# Changing a nanobody against a DUF7718 protein

The target is a DUF7718 domain-containing protein from Haloferacales.

Target sequence: MSAPSLPTGYDVSKHVPAGRRDCLLTVGFDQHQQQIPRFLVQLHYRVAADPIEWTAIARMDHNETSALGHDVYYKGLHVDVARRSQPTVHLQLAHAPLPISRGAVIRGCANYLKREAEYFVDVFEEHRSPGRPPPWSDGGEPTPMFIRSRRVEEKT

Starting nanobody, numbered sequentially along its chain: EVQLLESGGGLVQAGDSLRLSCAASGRTFRINYMGWFRQAPGKEREFVAAINWNGGSTYYADSVKGRFTISRDNAKNTVYLQMNSLKPEDTAIYYCAAAVFPGSSGPGDEGAYDYWGQGTQVTVSS

Computed backbone of the complex, before any changes:
């Protein structure tokens, strides 16, 4: 496969460049009556070249239509991170409430995974511990010279 | 990485029971939960049931609650779908699927599953 499969079961799905030749993003979301009740943004990494094999190594998602789904506006923003030979980990990036629209948060998730693709590859290859993920930033707002950027406060 | 093999499908009459099996092999430590989906001719694939690998919590589509039971055998890395009181509407190809992420999008979202079996046909005649 020259590209990873698009997620199935969403109204809209597409590939998005990840800034590395060995990575690609996929984005899926439902659009129902001007609402986005769920979305899935994944970073895919090319783990083999002959034959080409892709695997998802980071996932950010939102689902407000199921009681078991992660609604980011109540539970906060997270990333699930894969490792080559160990179980995945669930890392919280930001606490609710999130003062941004669902469309903007999808773009923010894609930008974050693209920006931090090297971290996620390093964690997948077990060259780096997942313990302290790169901080979430809400679209690249400037950090004031005298004030540190907002930190992710994570208790999960 | 993870390979899934379904078995147990077949042709039965309405009211009969069948048990499907899904054996997982490979890097099974990566599995967070497993589920069953089905696809009838001319229809989209739909969620049937799922089970958490470690905690054993189960989830069912409304259309099968009370009739189907999902279970697991950790020693065999196998998940079962016991299907009772089968109806012609249950006719479909049944797919086993495994998710490596913690299920934040919910077990009913097929996009959250990373590995899929080849499917097994279940046909229920009236």
């Amino acid at each position: 496969m020259s590209a990873p499969s698009l997620p199935t079961g969403y109204d809209v799905s597409k590939h998005v460049p990840a800034g590395r030749r060995d990575c690609l993003l996929t984005v899926g979301f439902d659009q129902h009556q001007q609402q986005i009740p769920r979305f899935l943004v994944q970073l895919h990494y090319r783990v083999a070249a002959d034959p080409i094999e892709w695997t998802a190594i980071a996932r950010m998602d939102h689902n407000e239509t199921s009681a078991l789904g992660h609604d980011v506006y109540y539970k906060g923003l997270h990333v699930d991170v894969a490792r080559r030979s160990q179980p995945t980990v669930h890392l919280q990036l930001a606490h609710a409430p999130l003062p941004i629209s669902r469309g903007a948060v999808i773009r923010g998730c894609a930008n974050y995974l693209k920006r931090e693709a090297e971290y996620f590859v390093d964690v997948f290859e077990e060259h780096r511990s997942p313990g302290r993920p790169p901080p979430w930033s809400d679209g690249g707002e400037p950090t004031p010279m005298f004030i540190r950027s907002r930190r992710v406060e994570e208790k999960t | 990485e993870v390979q899934l093999l379904e078995s147990g499908g077949g042709l039965v009459q309405a009211g009969d029971s069948l048990r499907l099996s899904c054996a997982a092999s490979g890097r099974t430590f990566r599995i967070n939960y497993m589920g069953w989906f089905r696809q009838a001719p001319g229809k989209e694939r739909e969620f049937v049931a799922a089970i958490n690998w470690n905690g054993g919590s189960t989830y069912y589509a409304d259309s099968v609650k009370g009739r189907f039971t999902i279970s697991r055998d950790n020693a065999k890395n196998t998940v079962y779908l016991q299907m009772n009181s089968l109806k012609p509407e249950d006719t479909a190809i049944y797919y086993c699927a495994a998710a490596v992420f913690p299920g934040s999008s919910g077990p009913g979202d097929e996009g959250a599953y990373d590995y899929w079996g080849q499917g097994t046909q279940v046909t229920v005649s009236s």

All structures and binding outcomes here are computed, not measured.

## Step 1: V100F, F101Y and G106A

Q: In the nanobody's CDR3, the V100 backbone hydrogen-bonds to target T88, F101 nestles against target A56–R59, D80–A82 and T88, and G106 grazes target L68 and G69. Is the V100F, F101Y, G106A variant predicted to bind worse than the starting design?

A: Yes, far worse, and no reliable complex emerges. Each change adds bulk, so crowding is plausible, but none can be singled out. The starting design remains the parent, the best design so far.

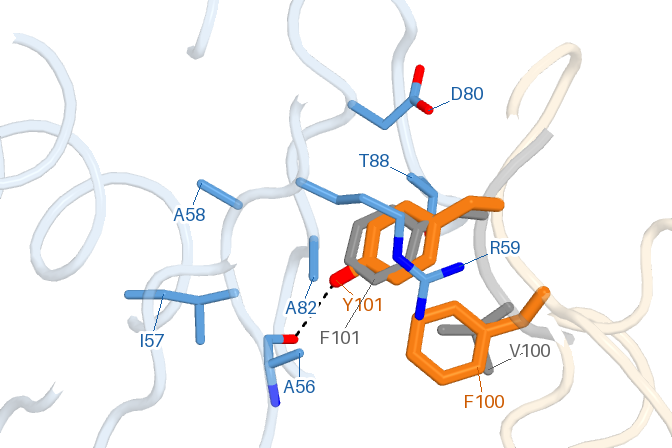
F101Y and V100F near target A56–R59, D80, A82 and T88, with old side chains gray, new ones orange and target residues blue. Throughout, dashed lines are the polar contacts of just the one model drawn; some don't hold up in repeat predictions, and the text doesn't count them.

## Step 2: F29A and F101W

Q: F29 in CDR1 rests on target loop residues S85 and Q86, while binder F101 lies against the strands carrying R59 and D80. Is predicted binding better after F29A and F101W, or not?

A: It is worse, with no dependable binding position. Alanine may give up useful packing, tryptophan may be too large, or both.

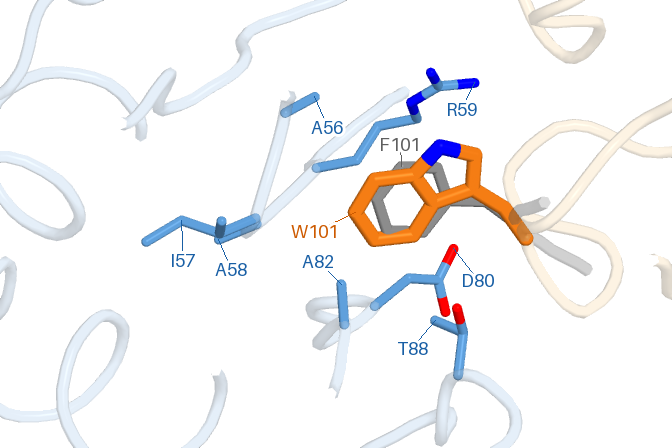
F101W beside target A56–R59, D80, A82 and T88.

## Step 3: P102Q and S104T

Q: In CDR3, P102 leans on target D80. S104 hydrogen-bonds to target H78 and D80, and meets H70 through packing and a backbone-to-backbone hydrogen bond. After P102Q and S104T, does predicted binding go down?

A: No, it stays about level, and neither change is kept. Q102 lies against target H90. T104 retains the H70 contacts and trades serine's other bonds for packing and a hydrogen bond with target D61, while F101 loses target A58. Gains and losses may cancel.

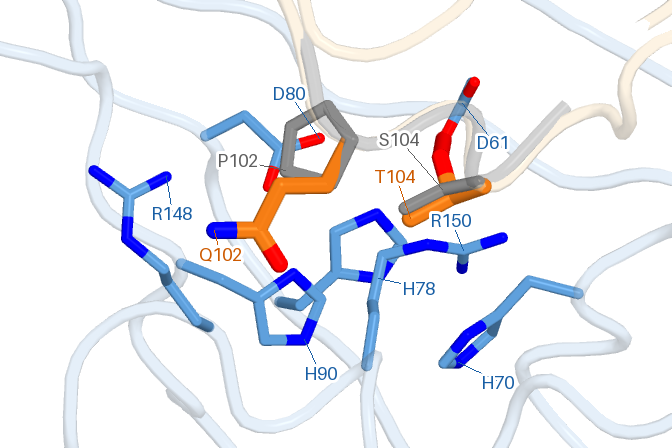
S104T and P102Q with target D61, H70, H78, D80 and H90.

## Step 4: S104T

Q: The parent's S104 bonds to target H70, H78 and D80. Is S104T alone expected to bind worse than the parent?

A: No, they are comparable, so the parent stays. T104 only brushes the target around D61 and H70. Elsewhere, binder R27 swaps its bond to target R84 for a salt bridge with E53, and contacts with target V81 and T8 lapse. Serine's hydrogen bonds appear dispensable.

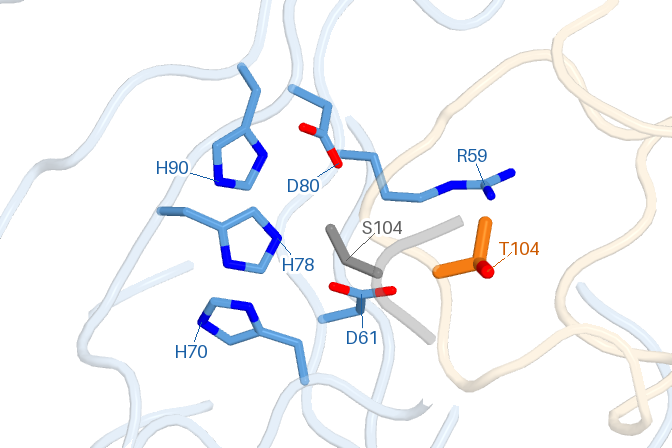
S104T among target R59, D61, H70, H78 and D80.

## Step 5: F101I and A112E

Q: Binder F101 sits against the target's strands, and the backbone of A112, also in CDR3, hydrogen-bonds to target R59. Do F101I and A112E improve predicted binding, or not?

A: No, it is far worse, and the nanobody cannot be placed with confidence. Branched isoleucine may be a poor substitute for a flat ring, although the new negative charge could also be responsible.

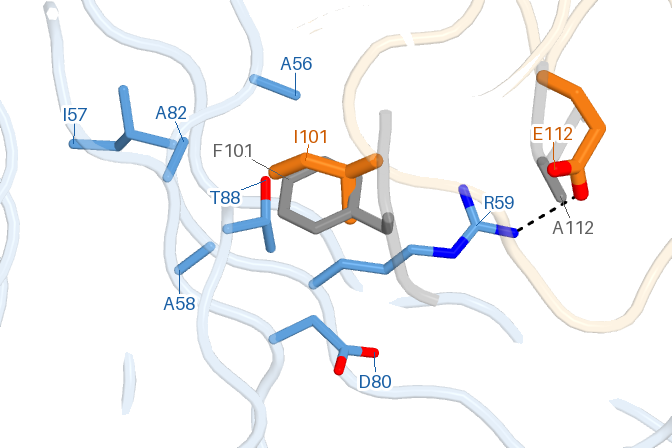
F101I and A112E with target A56–R59, D80 and A82.

## Step 6: N32S and F101Y

Q: N32 in CDR1 hydrogen-bonds to target T88, which binder F101 also touches. Does modelled binding fall after N32S and F101Y?

A: Yes, it falls sharply, leaving no trustworthy complex. Both variants containing F101Y fare badly, suggesting that the site accommodates an added hydroxyl poorly, but neither isolates that change.

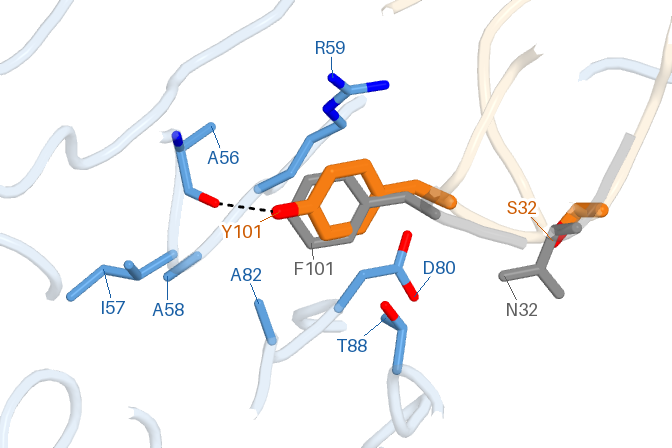
F101Y and N32S with target A56–R59, A82 and T88.

## Step 7: S104M

Q: Binder S104 offers a small polar side chain to target H78 and D80 and pairs its backbone with H70. Is the S104M variant predicted to bind worse than the parent?

A: No, it is far better and becomes the parent. M104 keeps the H70 backbone bond, adds one to target D61, and packs against D61, H70, V72, K75 and H78. Its long, flexible, nonpolar side chain probably fills space that serine and threonine cannot reach. Binder F47 also gains contact with target L68, and the G103 backbone bonds to target D80, while contacts with target A58, R84 and Q86 are lost.

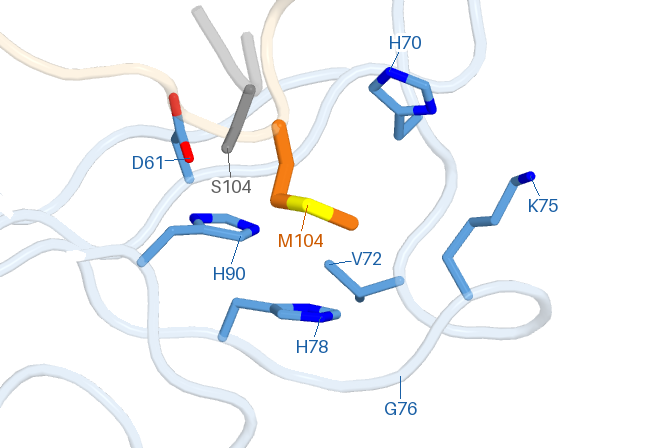
S104M among target D61, H70, V72, K75 and H78.

## Step 8: F29N

Q: Binder F29 now lies along target R84 and S85. After F29N, does predicted binding go down?

A: Yes, a long way, and no convincing bound arrangement is found. This lone change suggests that the target loop needs a broad nonpolar partner, which small, polar asparagine cannot supply.

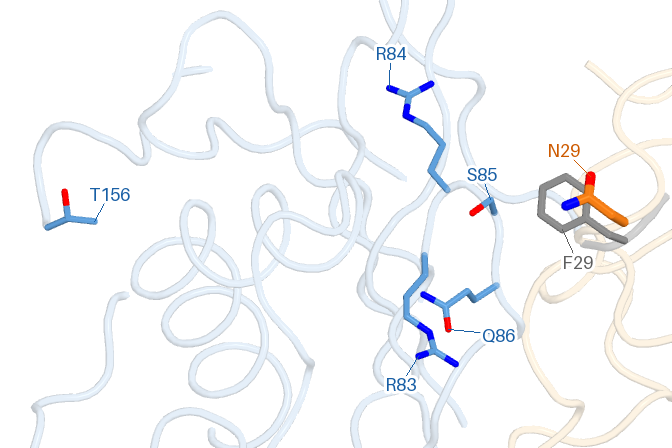
F29N beside target R83–Q86.

## Step 9: V100P, P102Q and Y115F

Q: In CDR3, the V100 backbone bonds to target T88, P102 touches target D80 and T88, and Y115 has no lasting target contact. Is computed binding better after V100P, P102Q and Y115F, or not?

A: Better, yes, and all three carry forward. P100 preserves the T88 bond, Q102 bonds through its backbone to D80 and rests on target H90, and F115 stays off the interface. Nearby packing gains target Q86 and V81 but loses I57. Proline may steady the loop while glutamine extends its reach, though their contributions cannot be separated.

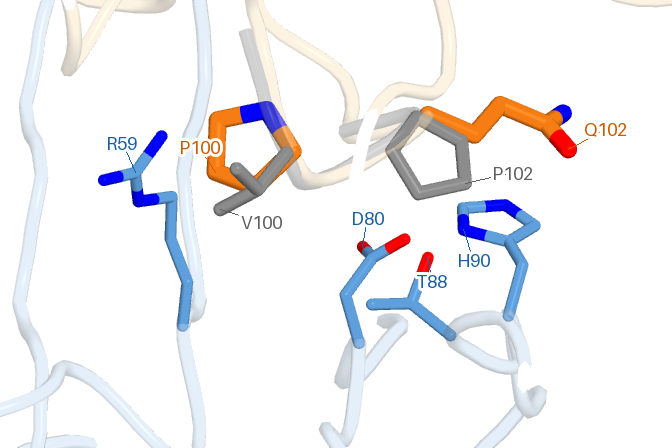
P102Q and V100P with target R59, D80, T88 and H90.

## Step 10: E110L and A112I

Q: E110 in CDR3 now only skims target G9, and the binder's A112 backbone bonds to target R59. Is the E110L, A112I variant expected to bind worse than the parent?

A: No, it is better, and both changes are kept. L110 lightly touches target G9 and R38, and I112 keeps the same backbone bond. These contacts do not explain the gain.

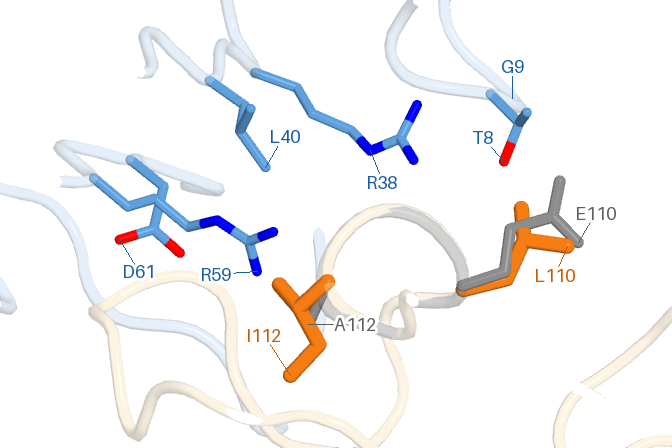
A112I and E110L near target T8, G9, R38, L40 and R59.

## Step 11: Y59N

Q: Y59 in CDR2 sits against target loop residue L68. Does Y59N improve predicted binding, or not?

A: It is about unchanged, so tyrosine stays. N59 still contacts L68, suggesting that this position does not require an aromatic ring.

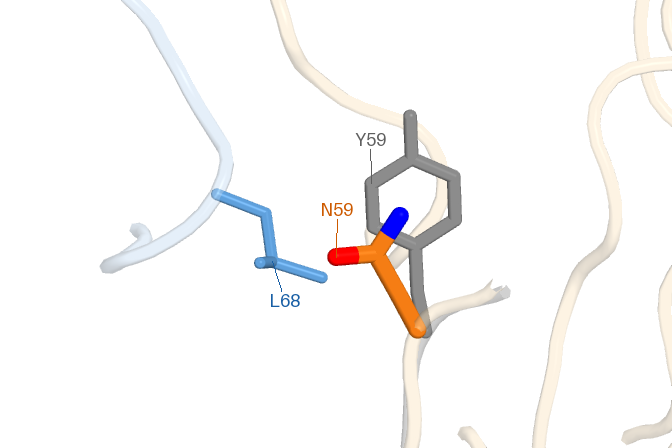
Y59N next to target L68.

## Step 12: G111V

Q: G111 in CDR3 makes only glancing contact with target T8, Y10, R38 and L40. Does modelled binding drop after G111V?

A: Yes, it drops, even though V111 packs against target G9 and Y10. The parent's salt bridge from binder R27 to target E53 disappears. Glycine may permit a loop shape that valine strains, at a cost the added packing does not repay.

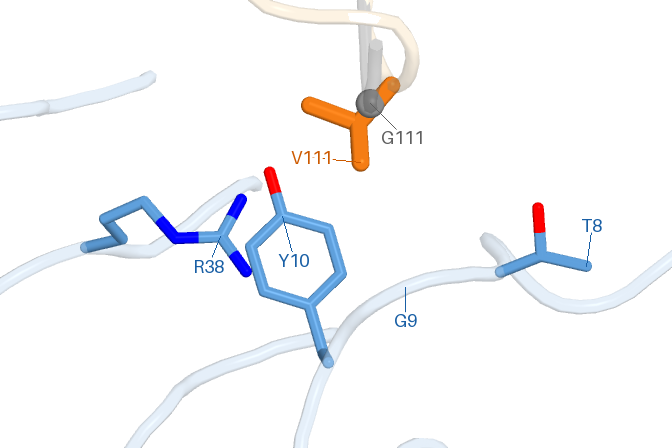
G111V with target T8, G9, Y10 and R38.

## Step 13: D114A

Q: D114 in CDR3 forms a salt bridge with R59 on a target strand. Is the D114A variant predicted to bind worse than the parent?

A: Yes, far worse. A114 makes no stable contact, and although binder I112 now leans on R59, links to target E53, D61 and H90 are lost. Removing the arginine's negatively charged partner is the likeliest cause.

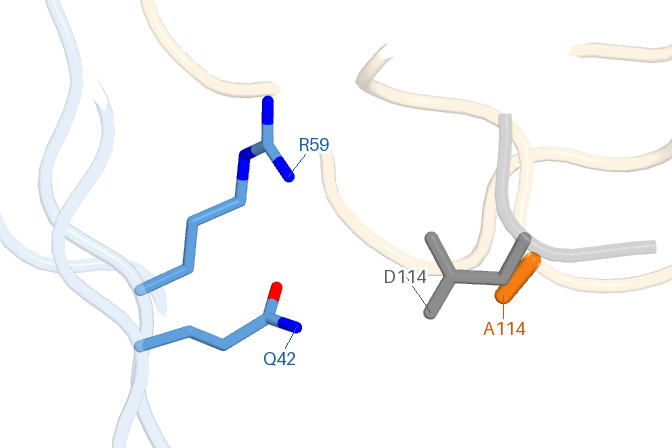
D114A near target Q42 and R59.

## Step 14: F29V, R30E and Y59N

Q: Binder F29 covers target R84–Q86, its CDR1 neighbor R30 hydrogen-bonds to target T55, and Y59 touches target L68. Is predicted binding better after F29V, R30E and Y59N, or not?

A: It is much worse, with no reliable placement on the target. Y59N alone makes little difference, so suspicion falls on CDR1. Valine offers less packing surface, and the charge reversal may disrupt the contact at T55.

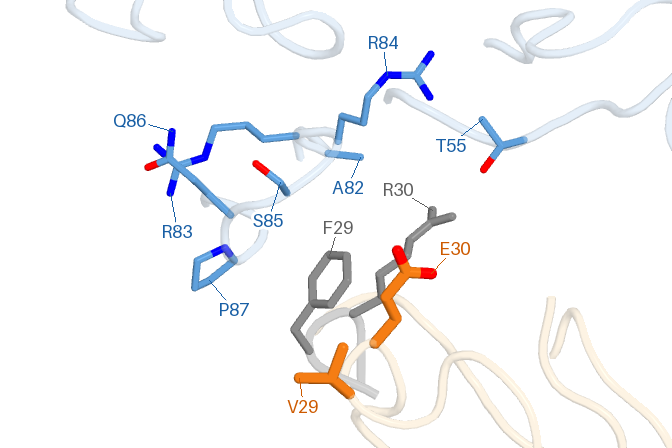
F29V and R30E with target T55 and A82–P87.

## Step 15: S105N, G106N and G108W

Q: In CDR3, S105 hydrogen-bonds to target D61 and the H62 backbone. Binder G106 grazes target L68 and G69, and G108 grazes L68. After S105N, G106N and G108W, does predicted binding go down?

A: Yes, steeply, and the bound structure becomes uncertain. This stretch may need small residues to turn close to the target, but any of the three changes could be at fault.

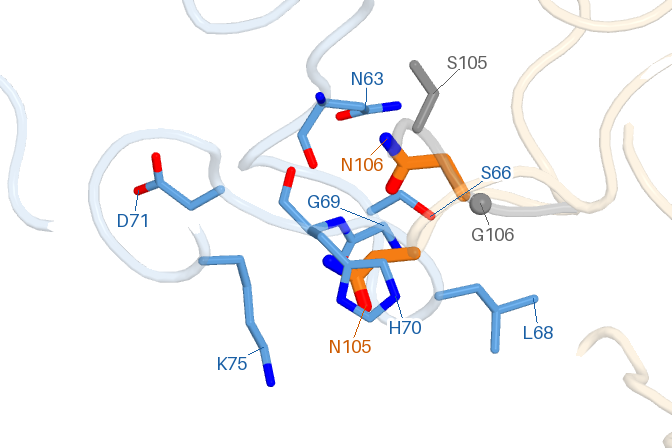
S105N and G106N, overlaid on the parent's pose, near target N63, S66 and L68–D71.

## Step 16: R30L, N32L and D114Y

Q: Binder R30 bonds to target T55, N32 now just brushes target T88, and D114 pairs with target R59. Is the R30L, N32L, D114Y variant expected to bind worse than the parent?

A: Yes, far worse. Only faint target contacts remain at these positions: L30 with R83, L32 with T88, and Y114 with H44, T55 and A56. Losing the R59 salt bridge could be enough, as D114A suggests, though the CDR1 changes may contribute.

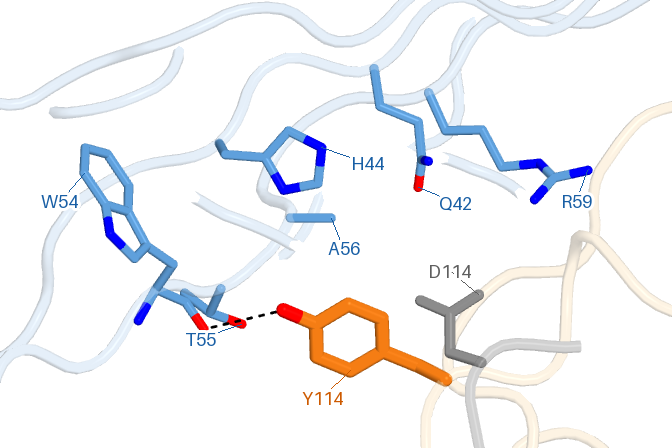
D114Y among target H44, T55, A56 and R59.

## Step 17: N32S and G103D

Q: Binder N32 lies at the edge of target T88, and the backbone of G103 in CDR3 bonds to target D80. Is computed binding better after N32S and G103D, or not?

A: No, it is far worse, and no credible complex results. Aspartate may be repelled by target D80 or distort the loop, but its effect is not separated from that of N32S.

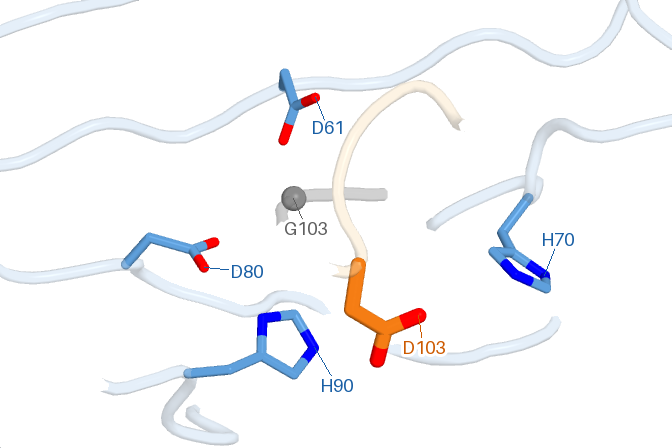
G103D, overlaid on the parent's pose, with target D61, H70, D80 and H90.

## The resulting design

The best design is the parent from step 10, carrying V100P, P102Q, S104M, E110L, A112I and Y115F. It is predicted to bind far better than the start, and its interface is modelled with confidence.

Final sequence: EVQLLESGGGLVQAGDSLRLSCAASGRTFRINYMGWFRQAPGKEREFVAAINWNGGSTYYADSVKGRFTISRDNAKNTVYLQMNSLKPEDTAIYYCAAAPFQGMSGPGDLGIYDFWGQGTQVTVSS

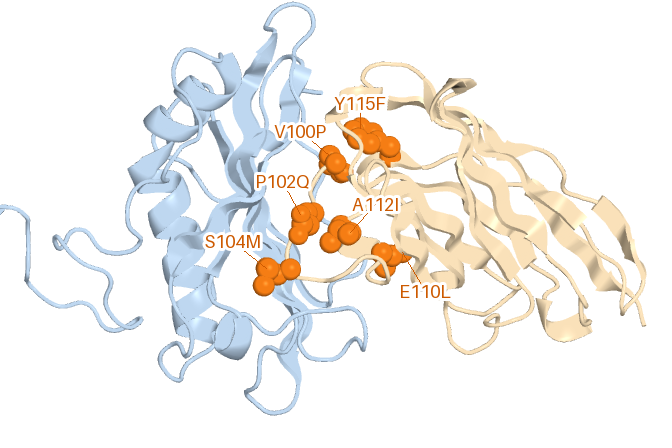
The whole final complex, with the target pale blue, the nanobody pale orange and side chains that differ from the start as orange spheres.

## What this target wants from a binder

The predictions favor an interface carried by CDR3 with support from CDR1. Single changes give the clearest evidence: a long nonpolar methionine at binder position 104 against target H70, V72, K75 and H78, an acidic residue at 114 facing target R59, and phenylalanine at 29 on the target's R84–Q86 loop.

Combined changes suggest keeping binder F101 against the target's strands, a small S105 bonded to target D61, and R30 near target T55. Binder P100, Q102 and F115 are favored as a group, as are L110 and I112, while position 59 accepts tyrosine or asparagine.

The predictions argue against shrinking binder F29, removing the charge at 114, or putting valine in place of G111. With less certainty, they also discourage replacing F101 or enlarging G103, G106 and G108, where the loop may depend on glycine's small size and flexibility.